# Redesigning a nanobody against an archaeal uracil-DNA glycosylase

A surface that mixes exposed hydrophobic side chains, free backbone groups and charges of both signs poses a chemical problem: a binder must cover the nonpolar parts without leaving the polar ones unpaired. One such site spans helices and loops of the type-4 uracil-DNA glycosylase from a Candidatus Bathyarchaeota archaeon. Every structure and binding outcome described here was computed, not measured.

Target sequence, possibly a single domain: MTEKLTKFKELNREIRGCRKCRLWLTRTHALPGEGNTSSKLILIAQAPGYTEDREGKMFIGPSGKKLDELFARVHIDREEIFMTNILRCMLPNYRRPRQDEINACTPYLDKEIELIHPKIIGTLGFVSARYIFKKYGIESELKFPYVCGKIFTVKDKKIIPLRHPAALLYNDSLQKEMIKNYGKLRKLLDSV

Starting nanobody: QVQLVESGGGLVQAGGSLRLSCAVSGRTSSIYAFGWFRQAPGKEREFVAGIKLKNGDKYVADSAKGRFTISRDNAKNSVYLQMDSLKPEDTALYYCAAVLKTSGNGGSRGIANIYWGQGTQVTVSS

Predicted structure:
Amino acid sequence: MTEKLTKFKELNREIRGCRKCRLWLTRTHALPGEGNTSSKLILIAQAPGYTEDREGKMFIGPSGKKLDELFARVHIDREEIFMTNILRCMLPNYRRPRQDEINACTPYLDKEIELIHPKIIGTLGFVSARYIFKKYGIESELKFPYVCGKIFTVKDKKIIPLRHPAALLYNDSLQKEMIKNYGKLRKLLDSV
Amino acid sequence: QVQLVESGGGLVQAGGSLRLSCAVSGRTSSIYAFGWFRQAPGKEREFVAGIKLKNGDKYVADSAKGRFTISRDNAKNSVYLQMDSLKPEDTALYYCAAVLKTSGNGGSRGIANIYWGQGTQVTVSS
């Protein structure tokens, strides 16, 4: 077993047993990131939804199904990438995350990034974009959603903020725009 | 609906003990967790202790570890917070919370509702 896989097993065990913030009380499951731990691409969303929390699996709820539709249109295989969240525990009643919850949970994300060493970081939604822009010192104004689809280069990484697939649950007219911007993930993957 | 009524607060000297009680009534069959929170003046509400009903798993915040114990009495529909070795820093309004899930199905969401009591004041004098 490689050292990397051992460290991921330890990290995921810590995540599953985490009691570092109030979301422990309302969650059923804490969910680690999933996918290819050698991936060149990490996608980072906000938090598990109620379906994911109940079933203990990432990205299987309505937003995850919309994400799979986008992936099919842009030829991305979920099995070849790594997907994770800012928060590993669901937010009750769809409330916004609090900063202390983000602060408590993002060390897990930082460790996932460290272990994978991705070339491409895609953020799904405002909360993940804000964290990643701060983490990598991107000074560009974060005008969401207008920043979506722009590619930022920091050191040897490409960072691309994107609309969260949940947007398609509320506004189907965004589909063409989102396919265009998610297609940029495909182009980035092809160029590395 | 679920109603929560806290009691057992009061004024106590540092090093003393208090036992907070939370009487739970209403639709209790869908409750899956209870928690104790506290809020000092000018501060945000802080999670202090919790208990999951399915497996009895418990949590106590680091600031209270070794001093506070959460428990429940299913027969009396009550949740307790035993507070020992109290410090002035423990002074706060203490809230009981019950977490209920209503089912979601297919592409719909489940909702986790948190019901709060009105709180009981704990004041620890130095």

Numbering is sequential along each chain and follows no antibody scheme. Each design was built on, and compared with, the best so far, called the incumbent.

## 1. G50Y

Binder G50, in CDR2, lay at the edge of contact with target W24 and L25. With tyrosine there, the design ranked lower and was discarded. It could not be placed reliably on the target, perhaps because the ring needed more room than was available.

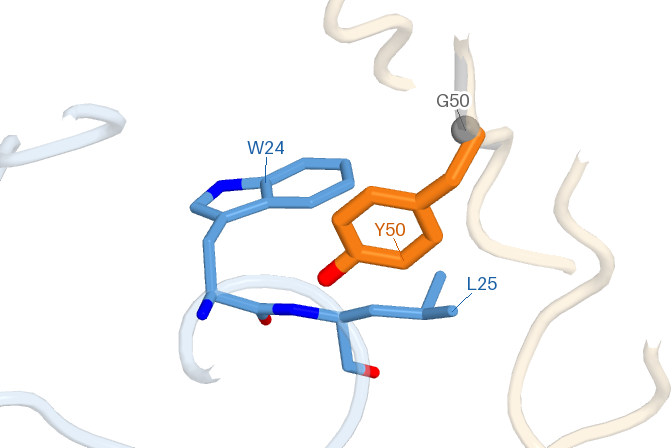
G50Y overlaid on the earlier design's pose near W24 and L25, with the old side chain gray, the new orange and target residues blue. Only one of the repeated predictions is pictured each time, with dashes for its possible hydrogen bonds; a bond that most other predictions lack is treated as absent in the text.

## 2. V99I/R109K/I111M

In CDR3, V99 rested against target L25 and T26, R109 against Y94, and I111 grazed Y50 and N93. Together the edits were predicted to be deleterious and were dropped. The binding geometry became uncertain, and no single edit could be blamed.

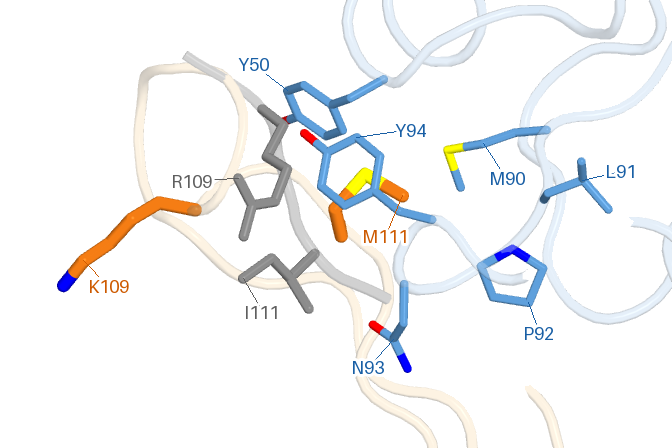
I111M and R109K beside target Y50, P92, N93 and Y94.

## 3. A33S

The methyl of A33, in CDR1, sat against target L25. Predicted affinity increased, making this design the incumbent. Serine kept the contact and hydrogen-bonded to the L25 backbone, while binder K101 gained a bond to the backbone of target T26. The hydroxyl probably satisfied a polar group at little cost in space.

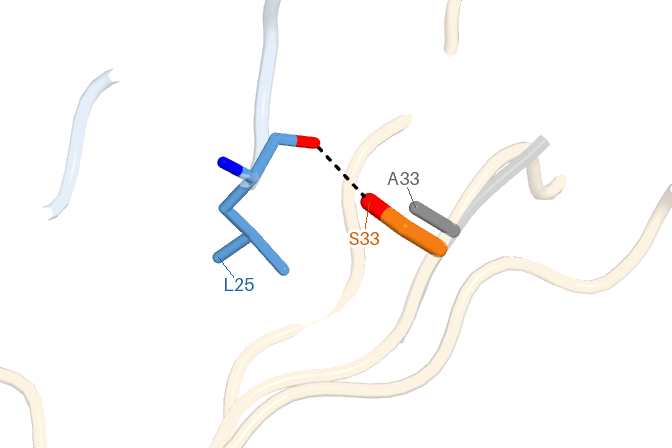
A33S beside target L25.

## 4. D57Y

D57, in CDR2, had initially formed a salt bridge with target R19, but in the incumbent only brushed R19 and W24. The edit was expected to hurt, so aspartate stayed. Tyrosine lay against both residues, but this contact may not have repaid the loss of a negative charge near arginine.

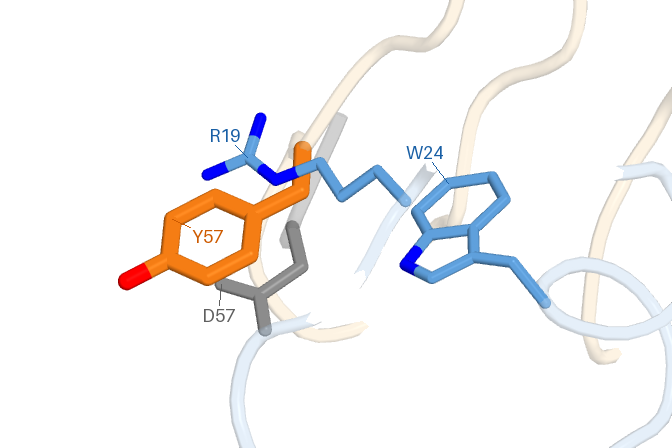
D57Y beside target R19 and W24.

## 5. N113T

N113, in CDR3, made marginal contact with target N93. The threonine design ranked higher and became the incumbent. T113 hydrogen-bonded to N93, the backbones of binder G110 and A112 bonded to target Y94 and N93 respectively, and A112 met P92. The β-branched side chain may have helped by settling the surrounding loop.

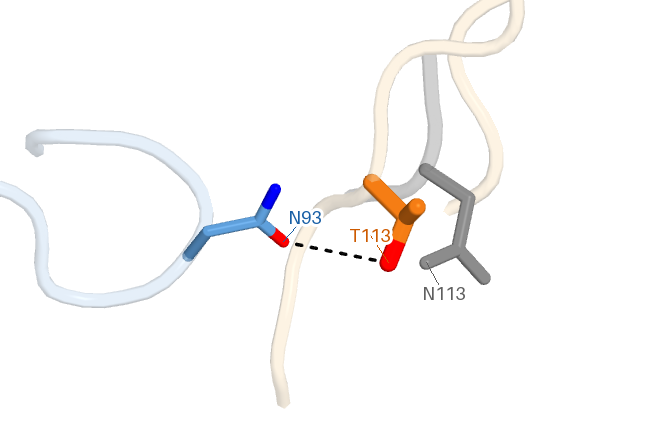
N113T beside target N93.

## 6. G110A

G110, in CDR3, bonded through its backbone to target Y94. Alanine was predicted to be neutral and was not retained. It lay against target Y50 instead, while binder D57 lost a contact with W24, so gains and losses may have cancelled.

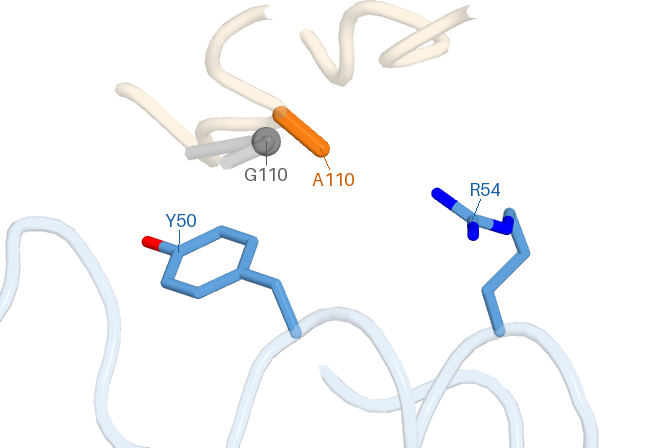
G110A beside target Y50 and R54.

## 7. Y59F

The ring of Y59, in CDR2, covered target R19 and W24. Predicted affinity rose on removing its hydroxyl, and the edit was carried forward. Phenylalanine touched the same residues, so the contacts did not explain the gain. Possibly the hydroxyl had been costly to desolvate.

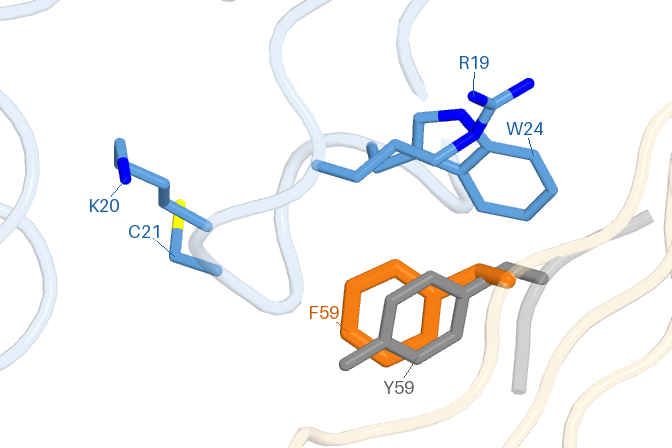
Y59F beside target R19, K20, C21 and W24.

## 8. F34N/F59Y/T113N

F34, in CDR1, skimmed target L25, F59 covered R19 and W24, and T113 now only grazed N93. The combination ranked lower, leaving the incumbent in place. Contacts at 34 and 59 were unchanged, and N113 hydrogen-bonded to N93, so that bond alone did not mark a better design. Undoing two earlier gains plausibly contributed, as might losing F34, which normally points into the nanobody core.

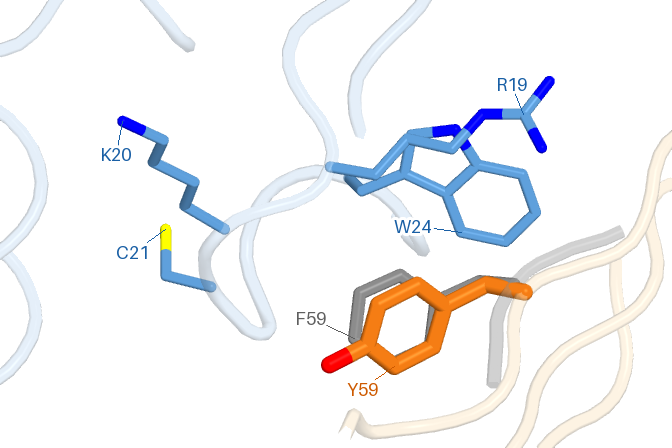
F59Y beside target R19, K20, C21 and W24.

## 9. K101L

K101, in CDR3, hydrogen-bonded to target T28 and the T26 backbone and formed a salt bridge with D53. Predicted affinity fell sharply, and lysine was kept. Leucine hardly reached T26 and T28. The likely cause was the loss of an ammonium group that had served three polar partners at once.

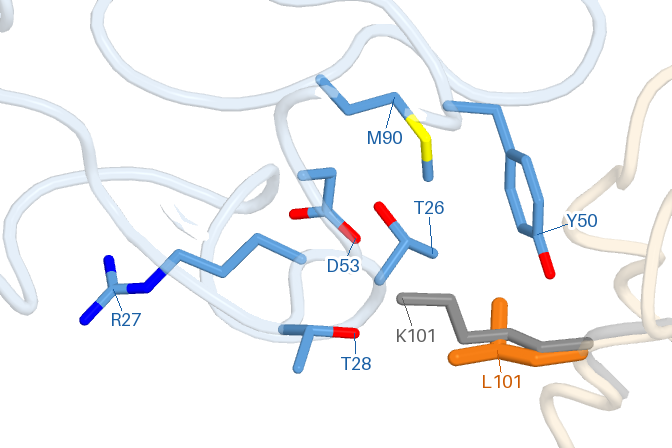
K101L beside target T26, T28 and D53.

## 10. V99Q

V99 still rested against target L25 and T26. Glutamine was predicted to be strongly deleterious and was rejected. No dependable model of the complex emerged, suggesting that a longer, polar side chain suited this snug contact poorly.

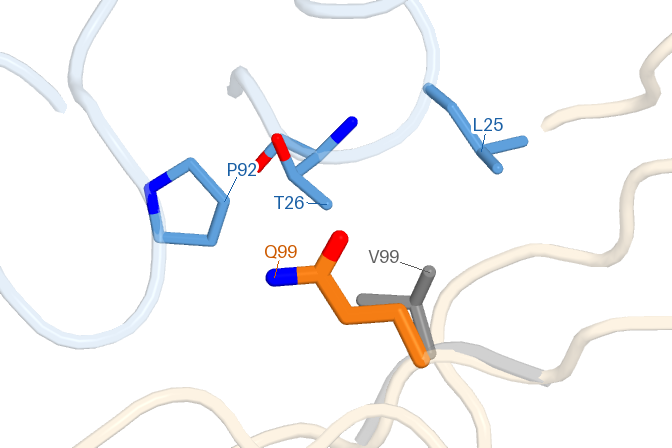
V99Q overlaid on the earlier design's pose, near target L25, T26 and P92.

## 11. I111L

I111 made glancing contact with target Y50, N93 and Y94. Predicted affinity was essentially unchanged, and isoleucine remained. Leucine likewise only brushed Y50 and N93, where the branching of the side chain apparently mattered little.

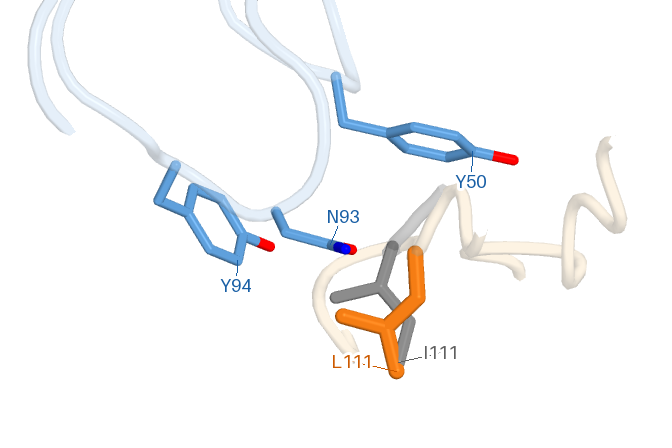
I111L beside target Y50, N93 and Y94.

## 12. S33D/F59L/S103V

S33 bonded to the target L25 backbone, F59 covered R19 and W24, and S103, in CDR3, grazed Y50. The three edits together were expected to hurt and were set aside. L59 kept both contacts and V103 only skimmed Y50 and R54, while D33 lost the backbone bond. Binder Y32 and F47 lost contacts with target R27 and W24 respectively, although K52 and I111 gained some. Aspartate, normally unable to donate a hydrogen bond, was a plausible but unproven culprit.

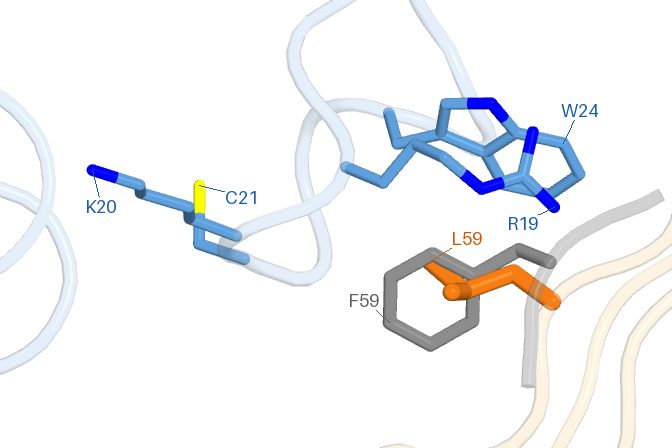
F59L beside target R19, K20, C21 and W24.

## 13. F59M/S103E/S108T

F59 lay over target R19 and W24, S103 was marginally near Y50, and S108, in CDR3, had no persistent partner. This design ranked higher and replaced the incumbent. M59 added contact with target C21, while E103 lay against Y50, hydrogen-bonded to it and formed a salt bridge with R54. T108 remained unengaged. Binder I111 and I114 gained contacts along target P92 to Y94, and F47 lost W24. Either the charge pair or the flexible methionine could have explained the gain, but neither was tested alone.

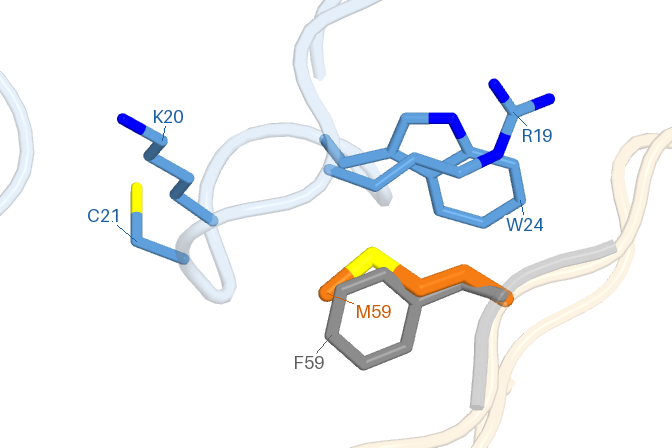
F59M beside target R19, K20, C21 and W24.

## 14. T102H

T102, in CDR3, lay at the fringe of target Y50. Histidine was expected neither to help nor to hurt and was not adopted. It was equally peripheral, which probably explained the indifference.

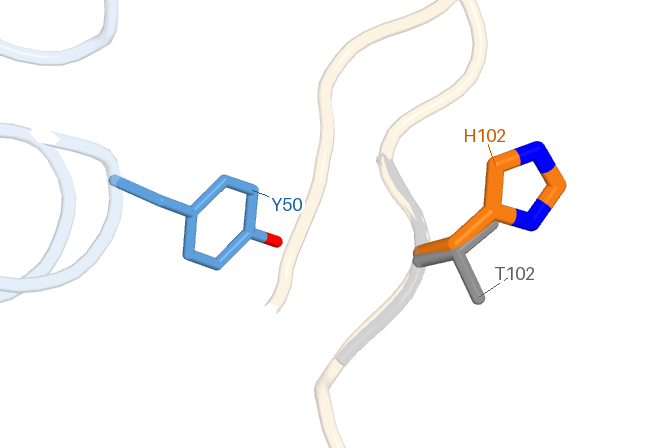
T102H beside target Y50.

## 15. R109W

R109 lay against target Y94 and hydrogen-bonded to both Y94 and Y170. The tryptophan design ranked about level with the incumbent, which was retained. The indole met target P62 and L169 instead, apparently trading polar contacts for nonpolar ones of similar worth.

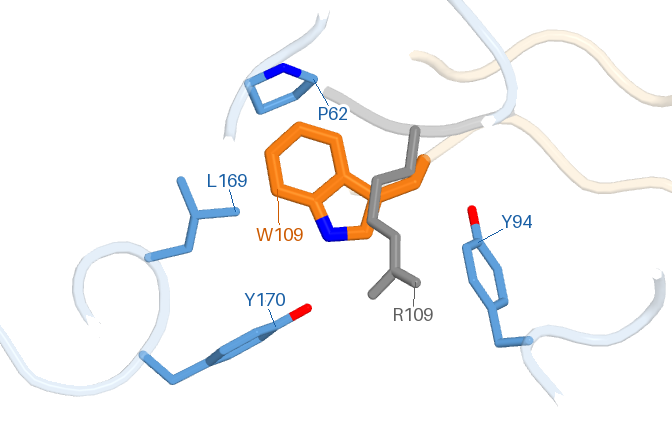
R109W beside target P62, Y94, L169 and Y170.

## What the predictions favor

Design 13 was the best overall. It carried A33S/Y59M/S103E/S108T/N113T, ranked far higher than the starting nanobody and had a confidently modelled interface.

Final nanobody: QVQLVESGGGLVQAGGSLRLSCAVSGRTSSIYSFGWFRQAPGKEREFVAGIKLKNGDKMVADSAKGRFTISRDNAKNSVYLQMDSLKPEDTALYYCAAVLKTEGNGGTRGIATIYWGQGTQVTVSS

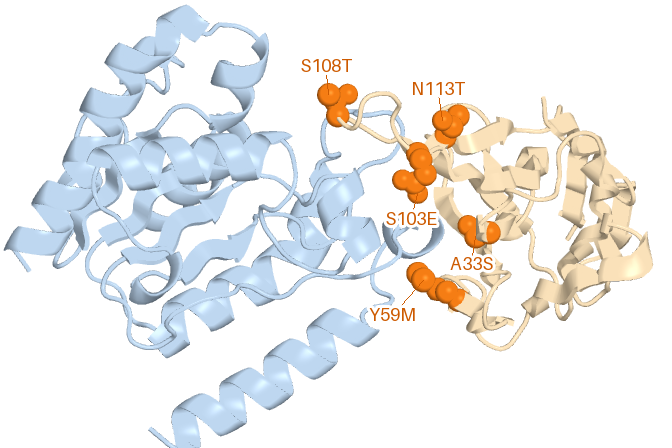
The final complex, with the target pale blue, the binder pale orange and side chains that differ from the start as orange spheres.

Target R19 to T28 formed the centre of the modelled site. The predictions favor nonpolar cover for L25 from binder F37, F47 and V99, with a small hydroxyl at 33 and with Y32 and K52 bonding to the neighbouring target backbone. Over target R19 and W24, they favor a hydrophobic residue at 59: phenylalanine over tyrosine, or methionine within the winning combination.

They also favor matched charges, above all binder K101 against target D53, along with D57 near R19 and, less certainly, E103 against R54. Threonine is preferred at 113, beside the CDR3 backbone bonds to target N93 and Y94, whereas positions 102 and 109 to 111 tolerated single edits without gain. The changes to avoid are a bulky ring at binder position 50, a long polar side chain at 99, and hydrophobic replacements for the charges at 57 and 101.